Designing a minibinder against a CD209 antigen-like protein

The target is CD209 antigen-like protein A isoform X1, from Mugil cephalus.

Target sequence: MKWSWYIFLPSHTVIENTEAKLNDTTRDRDELKEKLNVCEARLNVTIRDKDALKERLNVCGDYSRQGWVHFGGSLYYISSEQKSWQDSRSDCQQRGADLVVINSREEQEFTRQFQKVTWIGLTDRETEGKWMWVDGTPLTMSFWGNGEPNSHDGNDEDCGEMKFLDNENSWNDKPCDIETVWICEKLLSVA

Starting binder sequence: MSEEDRAISALKTNIQVKANELGKILSSGGDSEEDIEEIIILIAFILLYAKVLIEALREKRKQ

All structures and binding outcomes here come from computer prediction, and none has been measured.

What happens when binder arginine 6, in the first helix, is changed to tyrosine?

Prediction: Computed binding goes down. Arg6 hydrogen bonds to the target's Tyr77, Ser80 and Ile78 backbone. Tyrosine keeps the backbone bond and adds packing against Ile78, but loses the other two bonds. Arginine's flexible reach and multiple donors probably suit this site better.

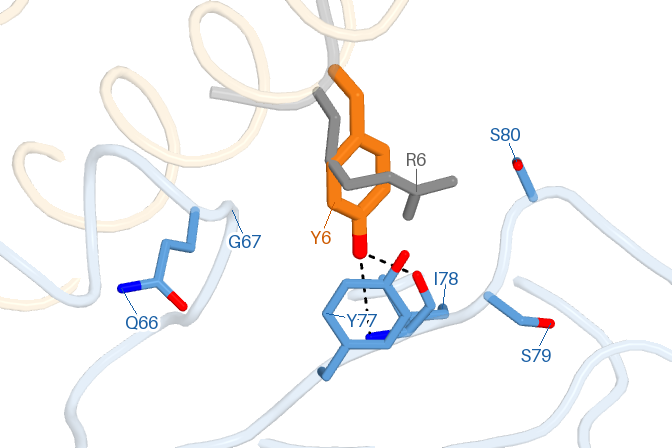
Arginine 6 to tyrosine near target Tyr77, Ile78 and Ser80, with the old side chain gray, the new one orange and target residues blue. Each close-up shows one of several predicted models, with close polar atoms joined by dashes; the text follows the consensus of the predictions, so the two can differ.

How does the binder fare with valine 17 to threonine and tyrosine 49 to valine, one in each helix?

Prediction: The variant scores below the starting design. Val17 rests against the target's Phe71 and Phe110, while the more polar threonine keeps only Phe71. Tyr49 lies against target Cys60 and Ser64, which valine hardly reaches. Either loss could be responsible.

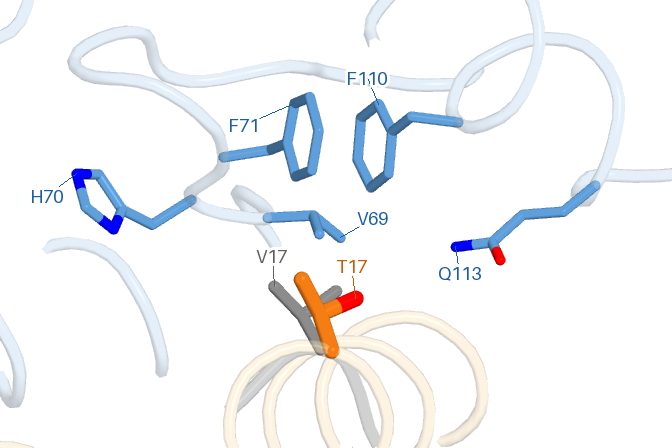
Valine 17 to threonine, with target Phe71 and Phe110.

What about glutamate 3 to proline together with leucine 48 to methionine, in the second helix?

Prediction: Computed binding goes up, and both replacements enter the working design. Neither residue at position 3 holds a contact with the target. Leu48 touches target Leu57, and the longer, flexible methionine also reaches Cys60 and Gly61. That broader fit is a plausible cause, although proline's share cannot be separated out.

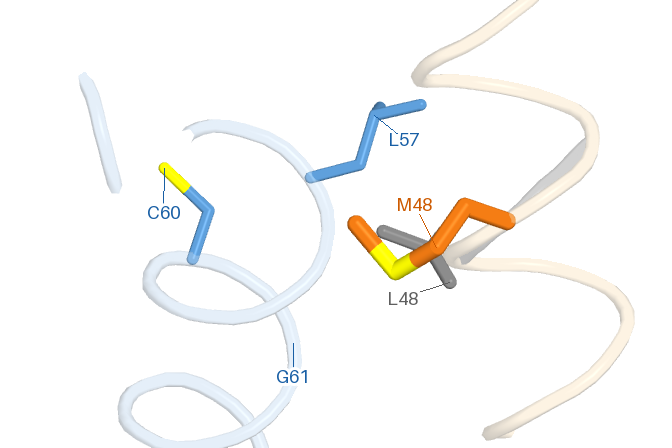
Leucine 48 to methionine, with target Leu57, Cys60 and Gly61.

What is the effect of methionine 48 to histidine?

Prediction: The predicted effect is negative. Histidine still touches target Leu57 and adds a hydrogen bond to its backbone, but gives up Cys60 and Gly61. A rigid, polar ring seems to cover this patch of helix less well than methionine.

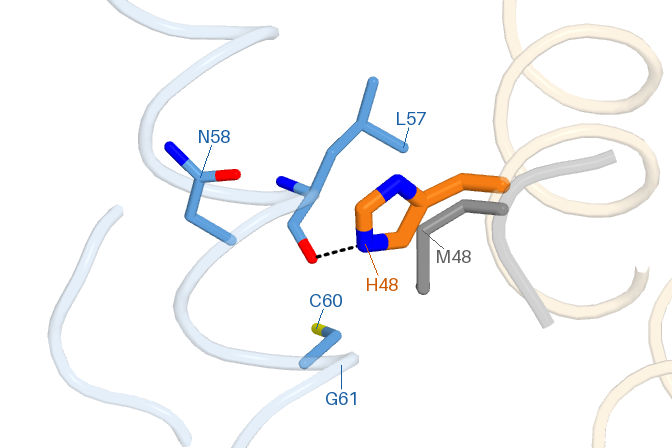
Methionine 48 to histidine, with target Leu57, Cys60 and Gly61.

What follows from alanine 10 to glutamate and alanine 44 to glycine, one in each helix?

Prediction: Computed binding drops sharply, and the binder cannot be placed reliably on the target. In the working design, Ala10 sits against target Gly67 and Ala44 against Leu57. Glutamate may crowd the first site, while glycine removes a methyl group and may loosen the helix at the second.

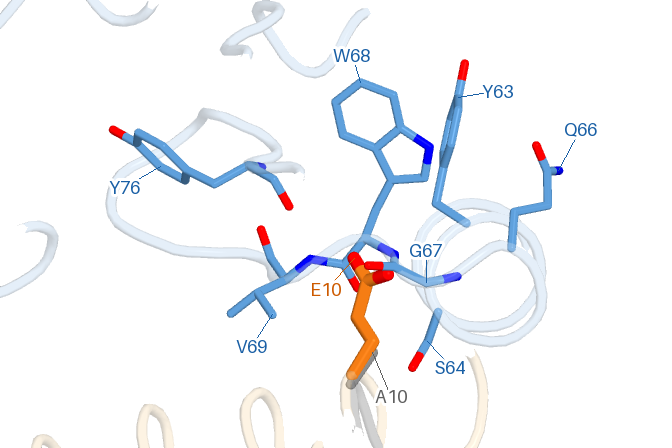
Alanine 10 to glutamate, overlaid on the earlier pose, with target Gly67, Trp68 and Val69.

How does valine 17 to glutamate compare with the working design?

Prediction: It scores below it. Both side chains touch target Phe110, so the contact survives but its chemistry changes. A negative charge against an oily aromatic ring probably costs hydration and gains little in return.

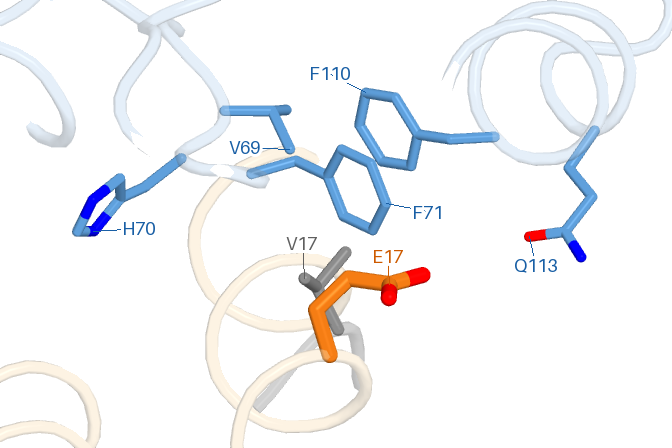
Valine 17 to glutamate, with target Phe71 and Phe110.

What happens with alanine 10 to proline and methionine 48 to glycine?

Prediction: The pair is predicted to impair binding severely, leaving no dependable bound arrangement. Proline could distort the first helix where Ala10 meets target Gly67. Glycine removes the side chain that covers target Leu57, Cys60 and Gly61. Either might be enough.

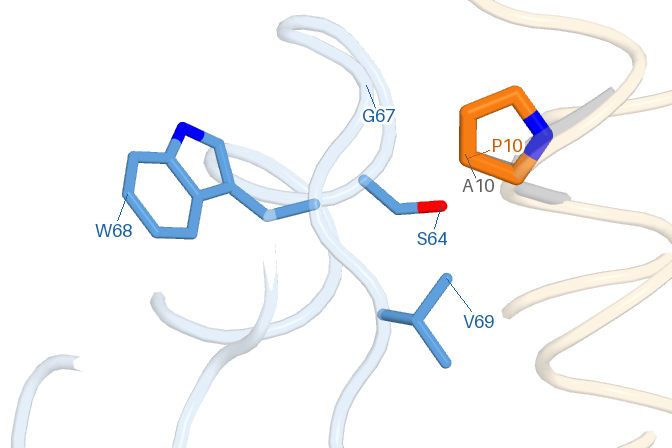
Alanine 10 to proline, overlaid on the earlier pose, with target Ser64, Gly67 and Val69.

What does valine 17 to alanine do?

Prediction: Computed binding goes down steeply. Valine reaches target Phe110, whereas alanine makes no lasting contact. Further along the helix, binder Arg6 also loses its hydrogen bond to target Tyr77. A lone methyl group appears too short for the aromatic patch.

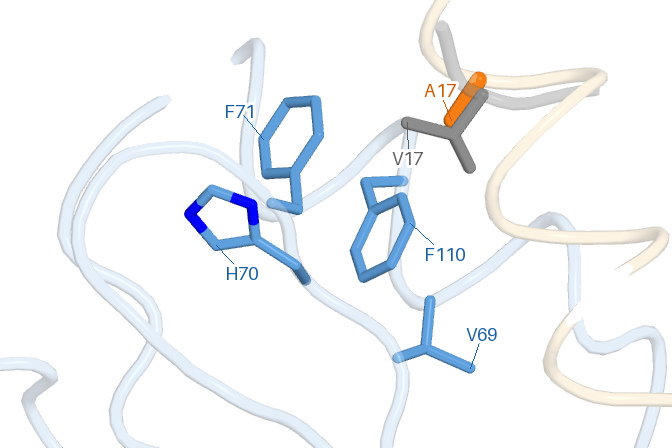
Valine 17 to alanine, with target Phe71 and Phe110.

What is the result of alanine 10 to asparagine?

Prediction: The predicted effect is strongly negative, and the binder's placement becomes uncertain. This time position 10 changes alone. Target Gly67 has no side chain, so Ala10 lies close to the backbone, probably with little room for a larger, polar group.

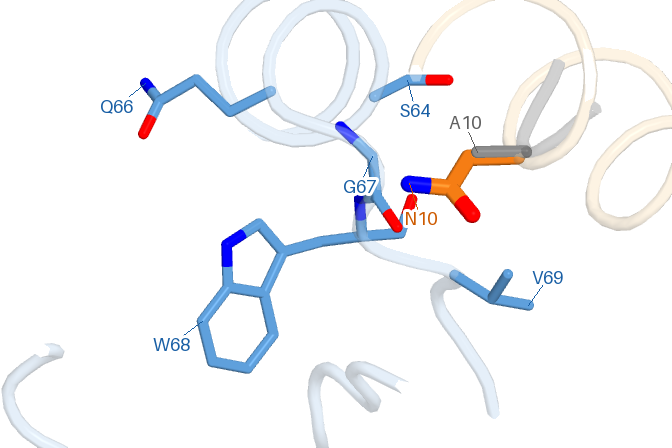
Alanine 10 to asparagine, overlaid on the earlier pose, with target Ser64, Gly67 and Trp68.

How does asparagine 14 to glutamine, in the first helix, turn out?

Prediction: It scores far below the working design, with no trustworthy model of the complex. Asn14 hydrogen bonds to the backbone of target Trp68 and His70 and touches Val69. Glutamine carries the same amide one carbon farther out, which likely spoils the spacing of those bonds.

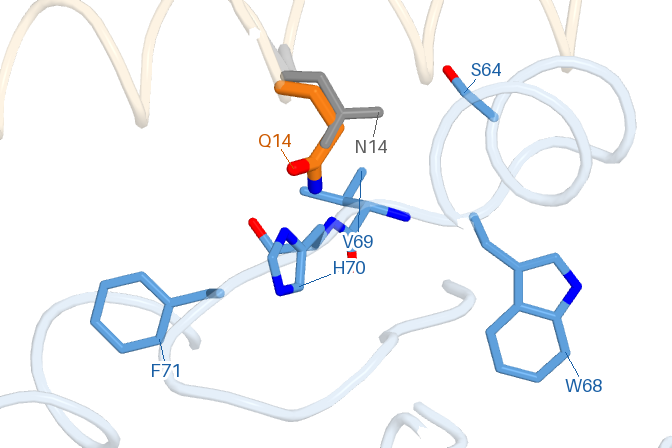
Asparagine 14 to glutamine, overlaid on the earlier pose, with target Trp68, Val69 and His70.

What comes of glutamate 55 to aspartate, in the second helix?

Prediction: Computed binding is about unchanged, and the working design keeps glutamate. Glu55 only grazes target Arg65, and the shorter aspartate has no stable contact. There seems to be little to lose here at this stage.

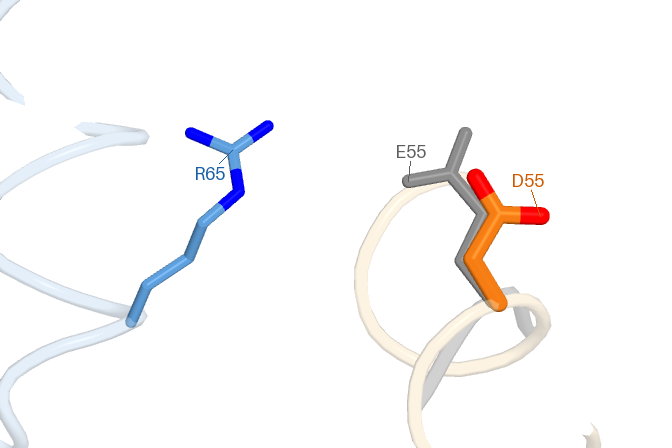
Glutamate 55 to aspartate, with target Arg65.

What about valine 17 to tryptophan alongside lysine 18 to histidine?

Prediction: Together they are predicted to impair binding. Tryptophan extends valine's contact with target Phe110 to Phe71 and Gln113. Histidine keeps lysine's hydrogen bond to target His70 and also leans against it. Binder Tyr49 gains a bond to His70, but Arg6 loses its bond to target Tyr77. The mostly richer contacts do not readily explain the decline.

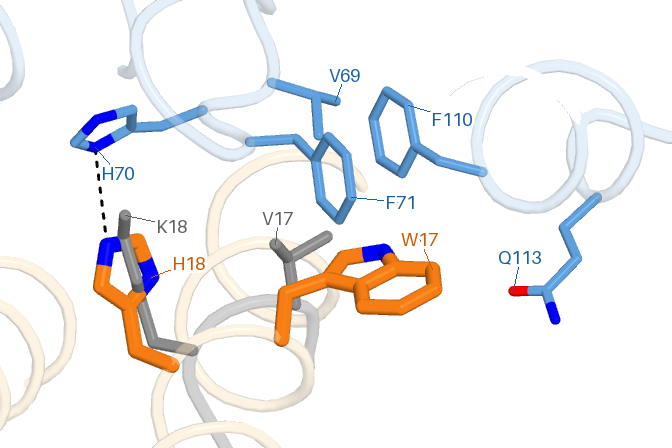
Valine 17 to tryptophan and lysine 18 to histidine, with target His70, Phe71, Phe110 and Gln113.

How do alanine 10 to glycine and valine 17 to isoleucine fare together?

Prediction: Computed binding goes down by a wide margin, even though binder Glu55 gains a salt bridge to target Arg65. Isoleucine preserves the contact with target Phe110. Glycine loses alanine's contact with Gly67 and only brushes Val69. That loss, with glycine's tendency to weaken helices, makes it the likelier cause, but neither replacement is tested alone.

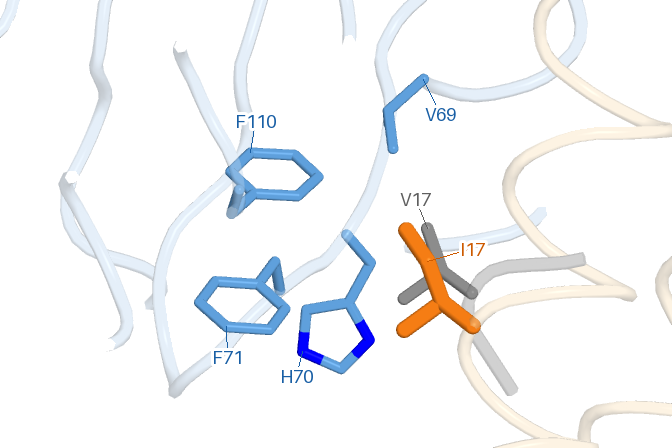
Valine 17 to isoleucine, with target Phe71 and Phe110.

What happens when methionine 48 is changed to tyrosine?

Prediction: The variant scores far below the working design and has no convincing bound position. Methionine can bend along target Leu57, Cys60 and Gly61, where a broad, stiff ring probably cannot fit. This agrees with the milder setback from histidine.

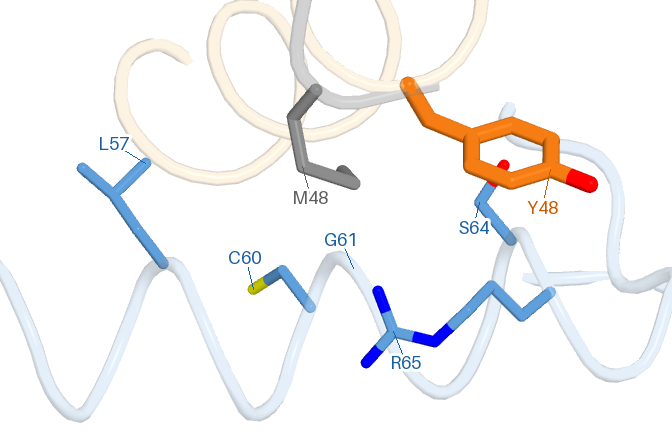
Methionine 48 to tyrosine, with target Leu57, Cys60 and Gly61.

What is the effect of serine 28 to alanine, in the first helix, with isoleucine 41 to threonine, in the second?

Prediction: The predicted effect is heavily negative, and where the binder sits is left in doubt. Ser28 has no regular target contact, while Ile41 presses against target Leu53. Weakening that hydrophobic pairing with a smaller, polar residue is the more obvious explanation, though position 28 may contribute.

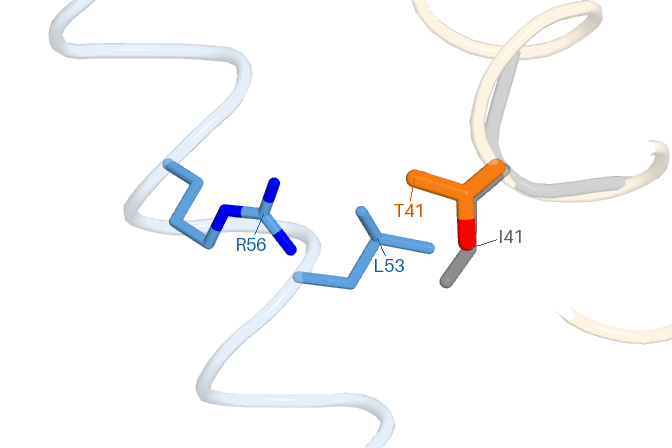
Isoleucine 41 to threonine, overlaid on the earlier pose, with target Leu53 and Arg56.

What does leucine 11 to asparagine, in the first helix, do?

Prediction: It is predicted to improve binding and joins the working design. Leucine merely rests against target Ser64, whereas asparagine hydrogen bonds to both its side chain and its backbone. An amide seems the better match for this polar spot. Elsewhere, binder Val17 regains target Phe71, Glu55 forms a salt bridge with Arg65, and Tyr49 bonds to His70 as Lys18 lets its own bond go.

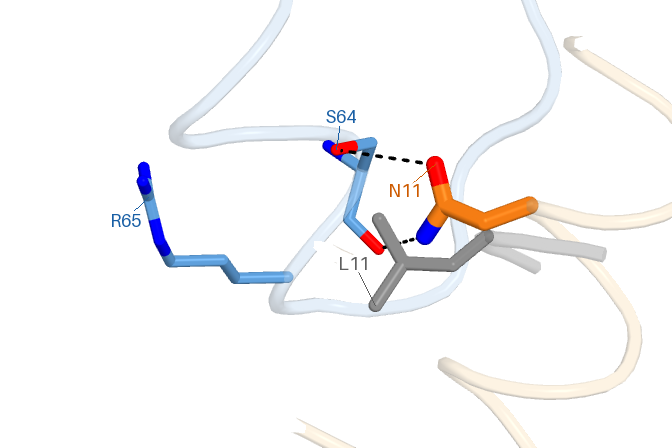
Leucine 11 to asparagine, with target Ser64 and Arg65.

How does the binder respond to threonine 13 to alanine and valine 52 to aspartate, one in each helix?

Prediction: Computed binding falls a long way, and no reliable complex emerges. Thr13 touches target Val69, which alanine may not reach. Val52 lies against target Arg65. Aspartate might seem a natural partner for arginine, but it gives up nonpolar surface and may be poorly placed for a salt bridge. The two effects cannot be told apart.

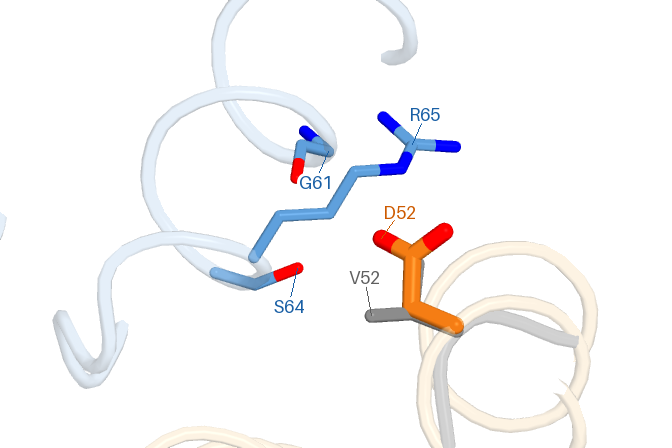
Valine 52 to aspartate, overlaid on the earlier pose, with target Gly61, Ser64 and Arg65.

What follows from isoleucine 39 to lysine, in the second helix?

Prediction: The variant scores above the working design, and the replacement is kept. Neither side chain makes a sustained target contact, so the interface does not explain the gain. Lysine might suit the binder's own surface, which has several acidic residues nearby.

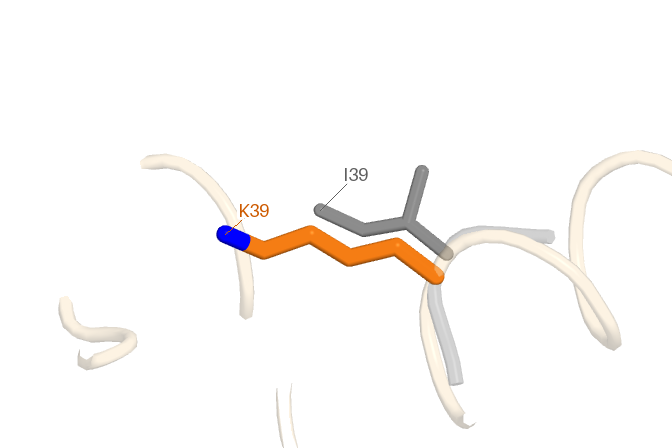
Isoleucine 39 to lysine, with no target residue near enough to be drawn.

This variant is the best design overall. It scores far above the start, and its interface is predicted with confidence. It carries glutamate 3 to proline, leucine 11 to asparagine, isoleucine 39 to lysine and leucine 48 to methionine.

Final binder sequence: MSPEDRAISANKTNIQVKANELGKILSSGGDSEEDIEEKIILIAFILMYAKVLIEALREKRKQ

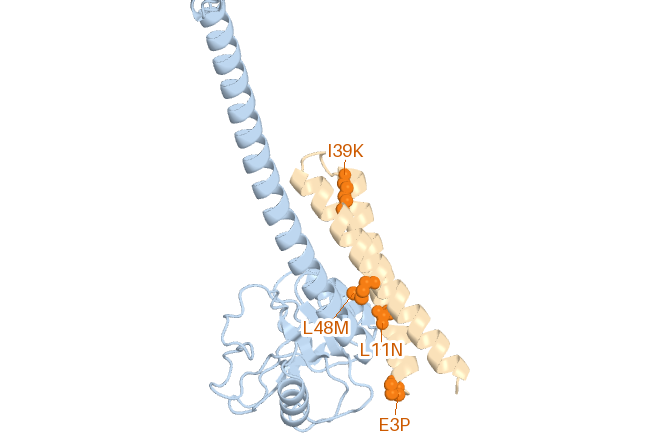
The whole final complex, with the target pale blue, the binder pale orange and side chains that differ from the start as orange spheres.

Along the binder's first helix, the predictions favor well-placed hydrogen bonds and close fits. Arg6 bonds to target Tyr77 and the Ile78 backbone, Asn11 to Ser64, and Asn14 to the backbone of Trp68 and His70. Position 10 does best as alanine against target Gly67, and position 17 as a modest hydrophobe, valine, beside Phe71 and Phe110.

Along the second helix, they favor a largely hydrophobic face. Binder Ile41 meets target Leu53, Ala44 and Phe45 meet Leu57, and flexible Met48 spans Leu57, Cys60 and Gly61. Tyr49 covers target Cys60 and Ser64 and bonds to His70, while Val52 and Glu55 attend Arg65. Support for positions 41, 44, 49 and 52 comes only from paired replacements, and Phe45 is never varied.

The predictions argue against tyrosine at binder position 6, a larger residue at 10, a longer amide at 14, a very small or acidic residue at 17, and histidine or tyrosine at 48. They favor matching each side chain's length and polarity to its site over simply adding contacts.